# An antibody Fv against ribonuclease VapC

An arginine in a loop between helical and strand segments marks this site on ribonuclease VapC from Gemmatimonadota. The binder is an antibody Fv. Every structure here is a prediction, and each outcome comes from computation, not from an assay.

Target sequence: MIPAGTPILLDTNILIYLARGGAASERLEARFGLRSRPLTPWISVVTVGEMLAFAERNSWGRRRVDAMQQLISELVVVDIRTDAVLHAYAAVDTHMTRAGTRMDQQNDVWIAATASAMGAVLLTTDRDFDPLHPTHLKREWIDPQSLS

Starting design: VH: QVQLQQSDAELVKPGASVKISCKASGYTFTNYQFHWVKQKPEQGLEWIGYINLGNGFTKYNEKFKGKATLTADKSSSTAYMQLNSLTSEDSAVYFCKMRQGTYWGQGTTLTVSS VL: DIVMTQSQKFMSTSLGNRVSVTCKASQNVINPLAWFQQKPGQSPKTLIYSASKRYSGVPDRFTGSGSGTDFTLTINNVQSEDLAEYFCQQVYNSPYTFGGGTKLEIK

Computed backbone of the complex, before any changes:
Amino acid sequence: MIPAGTPILLDTNILIYLARGGAASERLEARFGLRSRPLTPWISVVTVGEMLAFAERNSWGRRRVDAMQQLISELVVVDIRTDAVLHAYAAVDTHMTRAGTRMDQQNDVWIAATASAMGAVLLTTDRDFDPLHPTHLKREWIDPQSLS
Amino acid sequence: QVQLQQSDAELVKPGASVKISCKASGYTFTNYQFHWVKQKPEQGLEWIGYINLGNGFTKYNEKFKGKATLTADKSSSTAYMQLNSLTSEDSAVYFCKMRQGTYWGQGTTLTVSS
Amino acid sequence: DIVMTQSQKFMSTSLGNRVSVTCKASQNVINPLAWFQQKPGQSPKTLIYSASKRYSGVPDRFTGSGSGTDFTLTINNVQSEDLAEYFCQQVYNSPYTFGGGTKLEIK
Repeated sequence: MIPAGTPILLDTNILIYLARGGAASERLEARFGLRSRPLTPWISVVTVGEMLAFAERNSWGRRRVDAMQQLISELVVVDIRTDAVLHAYAAVDTHMTRAGTRMDQQNDVWIAATASAMGAVLLTTDRDFDPLHPTHLKREWIDPQSLS
Repeated sequence: QVQLQQSDAELVKPGASVKISCKASGYTFTNYQFHWVKQKPEQGLEWIGYINLGNGFTKYNEKFKGKATLTADKSSSTAYMQLNSLTSEDSAVYFCKMRQGTYWGQGTTLTVSS
Repeated sequence: DIVMTQSQKFMSTSLGNRVSVTCKASQNVINPLAWFQQKPGQSPKTLIYSASKRYSGVPDRFTGSGSGTDFTLTINNVQSEDLAEYFCQQVYNSPYTFGGGTKLEIK
């Protein structure tokens, strides 16, 4: 259970589930209360870029794109240009380098840095964040199969 | 810790407009959704809409589109609701609240009378 | 629009008793449901969010339960200060509709 006063930051895959709707979106709501929590969920500005790219790759029509943009507008978008996020990026990147591991995607480093800098719990279906948890990042991992 | 202070009661004539304010204090998070709720005497509550103070995004109950216009001033942490073309049906107490906050604003009584 | 129905407009009870206020949604709202208390002459106060989670400072005797379409606010060990009207609200889909309210009297 994530405390009511603790922000949740959504990873791109979670946001895709919410934008598509259906059973996966309903299960996420039932488990985490994203619509009813006191604090509005957060996303990184990097996730906005990834969502736009995802919509392009999947040839989403105007209605679907408009619904996605409305969902994004209802969330809190966190900019990466703040000193807090930039320093968190350096810390996350240094930790991963010293551990001899790399994230598969550079955007995941920015997303982790955003969650770390803002004291948010990262909600994700990706195991790539596990080496950072719980010391550099608090995350709640969601088995994708539990959403199907 | 967060307090919501609404503007004073209004007595206005039919056809006029009114602008109700809701100022937040004691809190500076950018995650401010200001919701507006209408309560008529001896009746239930109706959700009007919300404004996100951080980005200006608004969401309206379709029933209130054209009746209510939500705006905000981020620098003063103040949300506004303008009600247009007033009729006696608009006479009510109007509350503001932040998303899922424990306490609401004190309410603003609007009376529309000839 | 999702219609929220509180079938009991009035309820009466005695100090120390347990009372349950019900709320029914016209369609599945999962669990984004809030409960509010409005004492006479006052603005509402939020008690419960996400159907079952208490806000900080809300007494333990208030408990929320249910999911989907059927929701209950239970007040254990009713106190004199619990004289109020109780409303549910779904925040699953816009417009975020309220129940009609249940007035609790203490005899």

Numbering runs sequentially along each chain. That arginine is target R35, and binder residues are marked heavy-chain or light-chain. Each trial is compared with the reference, the best design so far, which is initially the starting design.

## The R35 loop and its flanking helices

Are light-chain I30S and Y92F expected to increase affinity? No; a large decrease is expected. In the reference, I30 rests against target E26 and A30, while Y92 lies along target R35 and hydrogen-bonds to it through its own backbone. The variant has no reliable placement on the target. Serine offers less nonpolar surface and phenylalanine lacks the hydroxyl, but either loss could be responsible.

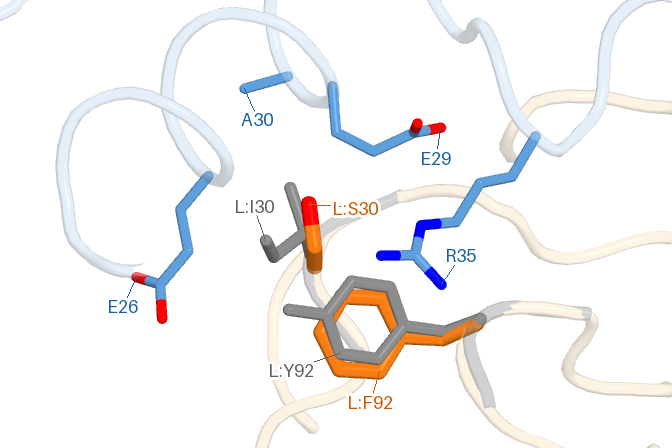
Light-chain I30S and Y92F are overlaid on the reference pose near target E26, E29, A30 and R35, with old side chains gray, new ones orange and target residues blue. Each close-up shows one of several predicted models, with close polar atoms joined by dashes; the text follows the consensus of the predictions, so the two can differ.

Could you tell me whether heavy-chain N52D and R99K improve predicted affinity? No, it drops sharply. N52 only grazes target S73, but R99 hydrogen-bonds to target T40 and the backbone of L34, R35 and R37. The variant cannot be placed with confidence. Lysine keeps the charge but plausibly cannot span that network as arginine's guanidinium does; the new aspartate may also contribute.

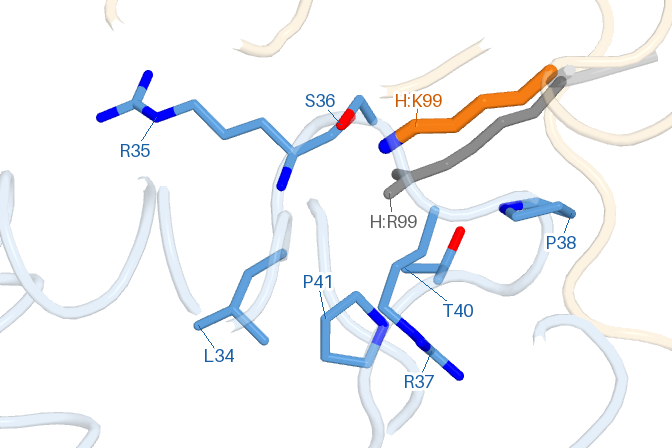
Heavy-chain R99K is overlaid on the reference pose beside target L34 through P38, T40 and P41.

Weaker or stronger: the binder with heavy-chain F57D? Much weaker, by prediction. The ring of F57 covers target Q70, S73 and E74, and with aspartate no dependable pose emerges. A likely reason is that the change brings a negative charge beside the already acidic E74.

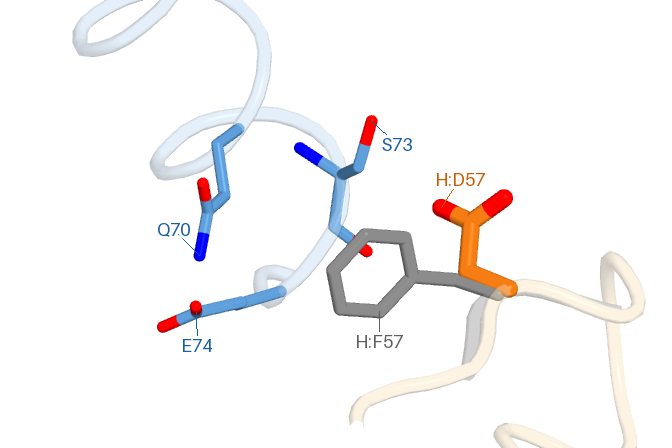
Heavy-chain F57D is overlaid on the reference pose near target Q70, S73 and E74.

## The light-chain face and the heavy-chain rim

Is affinity expected to rise with heavy-chain N31D and light-chain Y92W? Yes, an increase is expected. Heavy-chain D31 touches target V76 just as the asparagine did. Light-chain W92 keeps tyrosine's contacts with target R35 and also reaches E26 and E29. The broader ring is a plausible source of the gain, though the changes are not tested separately. Both enter the reference.

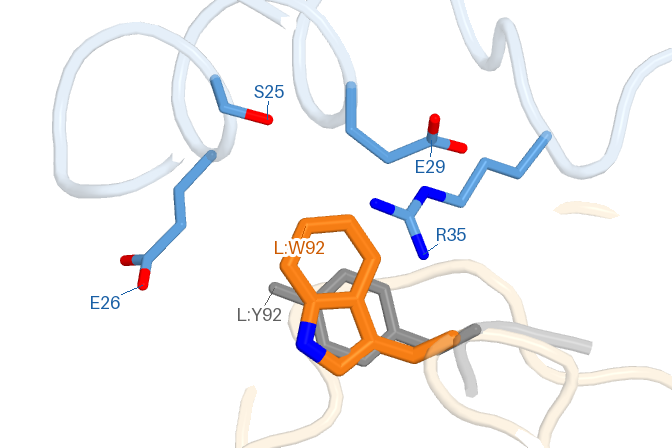
Light-chain Y92W is shown with target S25, E26, E29 and R35.

Do light-chain N28V and S50A improve modelled affinity? No, it falls steeply. N28 merely brushes target E26, and valine makes no consistent contact. S50 hydrogen-bonds to target S36, whereas alanine has no hydroxyl and hardly reaches it. Heavy-chain R99 gains contact with target R35, but this does not compensate. The lost hydrogen bond is the likelier cause.

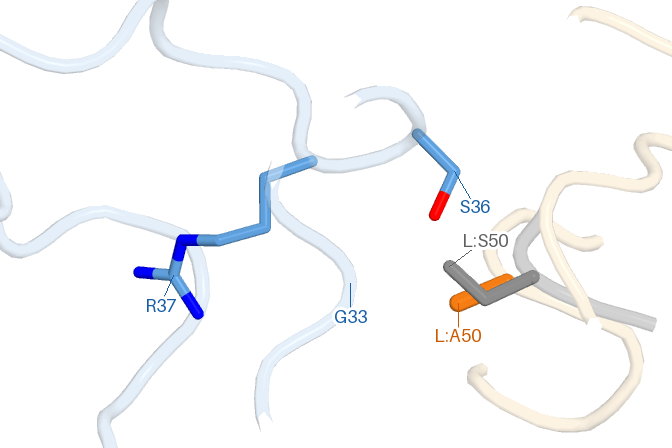
Light-chain S50A is shown with target G33, S36 and R37.

Weaker or stronger in the prediction: the binder with heavy-chain F29I and light-chain Y49D? Far weaker. Heavy-chain F29 sits against target L39 and W42, and light-chain Y49, a framework residue, against target R37 and P38. Without these rings, the binder's position becomes uncertain. Aspartate might seem a partner for R37, but it offers no flat surface for the proline; the blame cannot be assigned to one change.

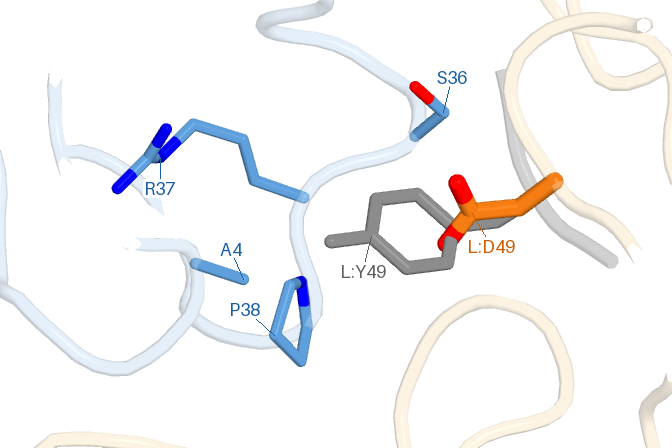
Light-chain Y49D is overlaid on the reference pose near target A4, S36, R37 and P38.

Is heavy-chain N52M expected to increase affinity? Yes, an increase is expected. Asparagine lightly touches target S73, E74 and L75; methionine does the same and extends to V76. Heavy-chain Q100 also gains contact with target L39. A flexible, nonpolar side chain may fill this space better, although such faint contacts explain the gain only partly. M52 joins the reference.

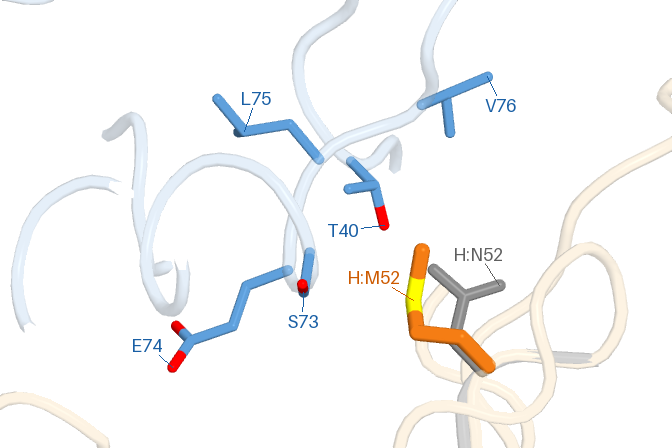
Heavy-chain N52M is shown with target T40 and S73 through V76.

Can you say whether light-chain N31A and W92F improve computed affinity? No, it drops a long way. Alanine loses the hydrogen bond from N31 to the backbone of target A30. Phenylalanine gives up tryptophan's hold on target E26 and E29 and only skims R35, without the backbone hydrogen bond. Both changes loosen the same patch, so either could matter.

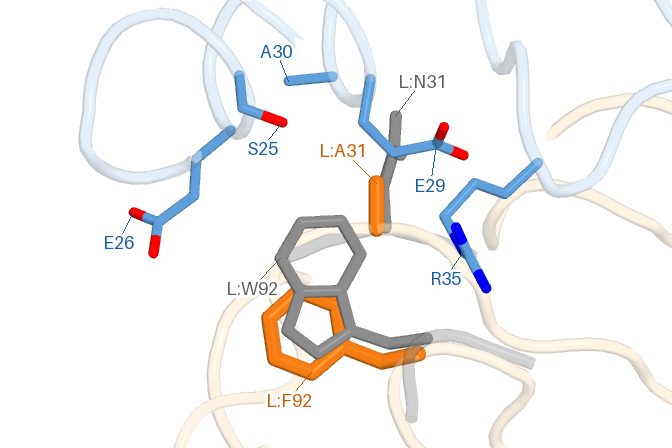
Light-chain W92F and N31A are shown with target S25, E26, E29, A30 and R35.

## Around target S36 and the strand

Is the binder with heavy-chain F29Y and light-chain S50T predicted to be weaker or stronger? Neither. Heavy-chain Y29 stays against target W42 but loses L39. Light-chain T50 keeps the hydrogen bond to target S36, which fits the idea that a small hydroxyl-bearing side chain suits this spot. The reference stays as it is.

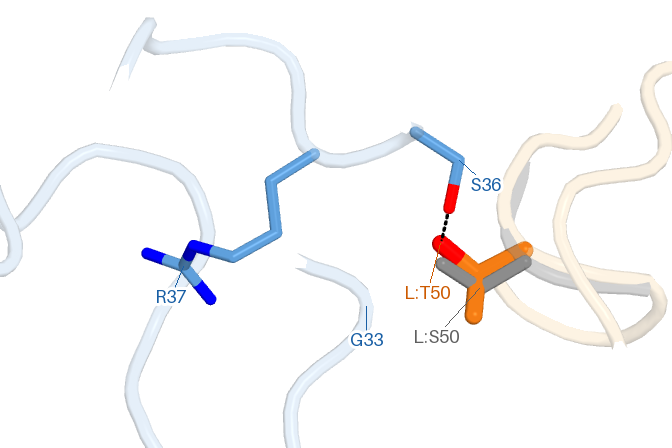
Light-chain S50T is shown with target G33, S36 and R37.

Should light-chain S50W and Y55D raise affinity? No; a large decrease is expected. S50 supplies the hydrogen bond to target S36, and Y55 leans on target P38. The variant finds no convincing pose. Tryptophan may be too bulky for serine's place, and aspartate is a poor substitute for a ring against proline.

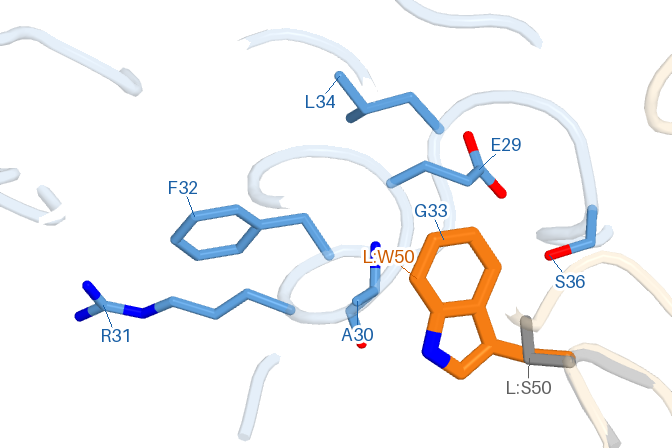
Light-chain S50W is overlaid on the reference pose near target E29 through L34 and S36.

Would you tell me whether heavy-chain G54N and light-chain P32A improve predicted affinity? Yes, it improves. Heavy-chain G54 has no regular contact, while asparagine lightly meets target L75, V76 and V77. Light-chain A32 rests on target E29 as proline did.

The neighbours gain too: light-chain I30 now touches target E29, light-chain N31 hydrogen-bonds to its backbone, and heavy-chain R99 bonds to the backbone of target L39. Removing proline may let the light-chain loop settle closer, but neither change is isolated. Both are carried forward.

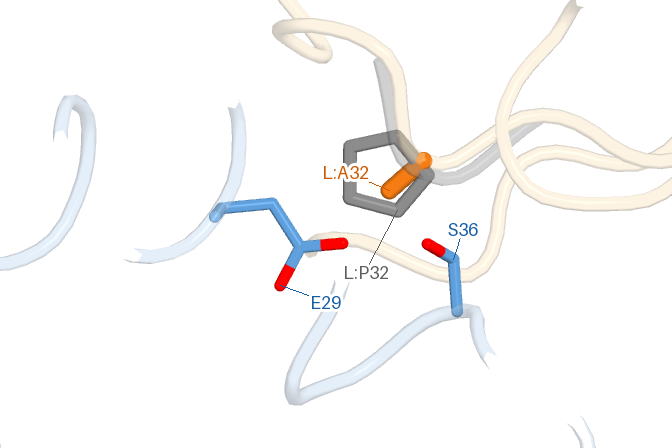
Light-chain P32A is shown with target E29 and S36.

## The patch around target E74

Stronger or weaker, as modelled: the binder with heavy-chain Y50H and F57S? Neither. Histidine touches target E74 but loses tyrosine's hydrogen bond to it. Serine trades phenylalanine's broad coverage for contact and a hydrogen bond with target S73, and heavy-chain R99 loses its bond to target L39. The ring at 57 seems dispensable here, suggesting that charge was the trouble with F57D. The reference is unchanged.

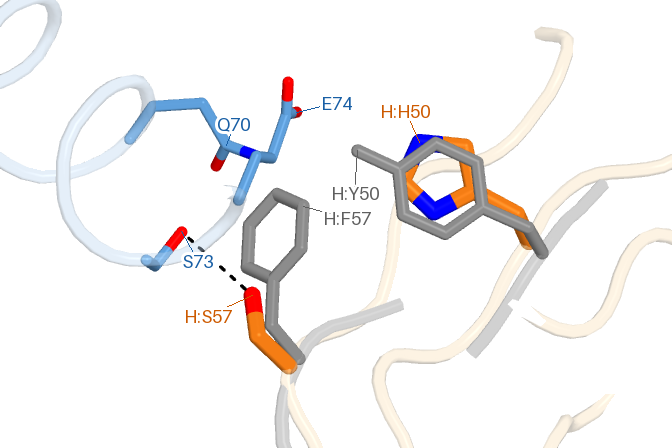
Heavy-chain F57S and Y50H are shown with target Q70, S73 and E74.

Is heavy-chain F57Y expected to increase affinity? No; about the same affinity is expected. Tyrosine covers target Q70, S73 and E74 as phenylalanine does and adds hydrogen bonds to Q70 and E74. However, heavy-chain Y50 loses its own bond to E74, so gain and loss may cancel. The reference keeps F57.

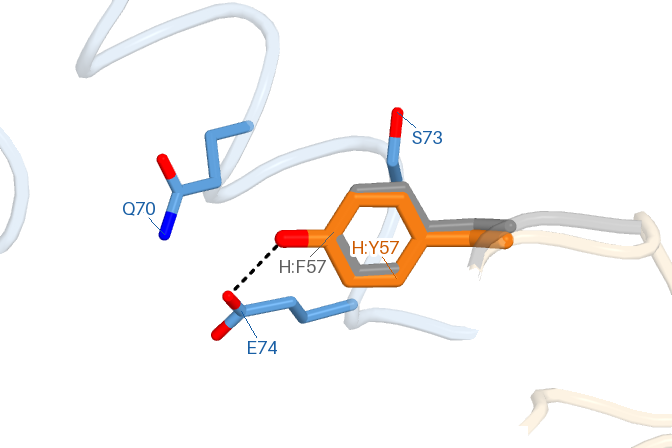
Heavy-chain F57Y is shown with target Q70, S73 and E74.

## CDR-H3 and the target's loop backbone

Do heavy-chain R99V and G101V improve computed affinity? No, it drops greatly. R99 bonds to the backbone of target L34, R35, R37 and L39 and lies against P38, L39 and T40; valine retains only P38. Position 101 grazes P38 either way. Heavy-chain Q100 also loses its backbone bond with P38, and light-chain N93 its bond to R35. Losing the arginine probably loosens the whole loop, though V101 may contribute.

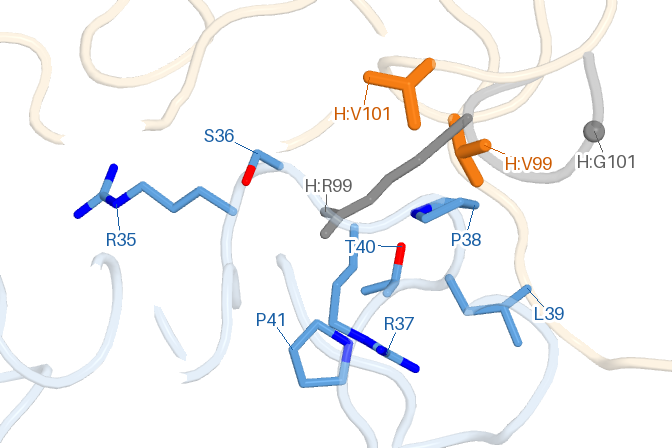
Heavy-chain R99V and G101V are shown with target R35 through P41.

Weaker or stronger: the binder with heavy-chain R99E and light-chain Y55F? It is predicted to be much weaker, with no trustworthy pose. Glutamate cannot donate hydrogen bonds to the target backbone carbonyls that R99 engages. Phenylalanine keeps the ring that light-chain Y55 lays on target P38, making the charge reversal the likelier cause.

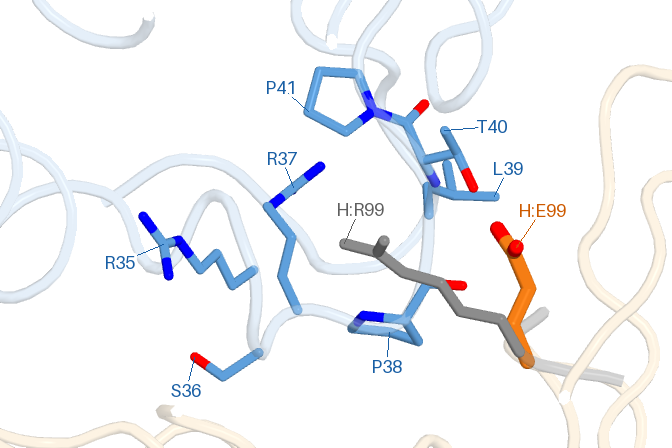
Heavy-chain R99E is overlaid on the reference pose beside target R35 through P41.

## What this target wants

The best design carries heavy-chain N31D, N52M and G54N with light-chain P32A and Y92W. It has a confidently modelled interface and is predicted to bind far better than the starting design.

Final design: VH: QVQLQQSDAELVKPGASVKISCKASGYTFTDYQFHWVKQKPEQGLEWIGYIMLNNGFTKYNEKFKGKATLTADKSSSTAYMQLNSLTSEDSAVYFCKMRQGTYWGQGTTLTVSS VL: DIVMTQSQKFMSTSLGNRVSVTCKASQNVINALAWFQQKPGQSPKTLIYSASKRYSGVPDRFTGSGSGTDFTLTINNVQSEDLAEYFCQQVWNSPYTFGGGTKLEIK

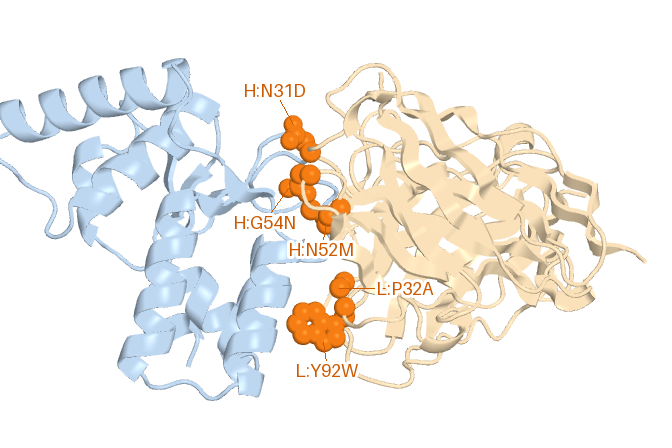
The final complex is shown with the target pale blue, the binder pale orange and the side chains that differ from the start as orange spheres.

The predictions favor arginine at heavy-chain 99, bonding to the backbone of the target's R35 loop; every variant replacing it fares much worse, though each has a second change. Around that loop they favor serine or threonine at light-chain 50 for target S36, and rings at light-chain 49 and 55 against P38. Toward target E26, E29 and A30, the preferred light-chain combination is I30, N31, A32 and the broad ring of W92, which also covers R35.

Near target E74, they favor methionine at heavy-chain 52 and tolerate several uncharged side chains at 57, while heavy-chain K59 supplies a salt bridge. They argue against acid at heavy-chain 57 and, less directly, against acids facing the R35 loop, bulk or a missing hydroxyl at light-chain 50, and phenylalanine at light-chain 92.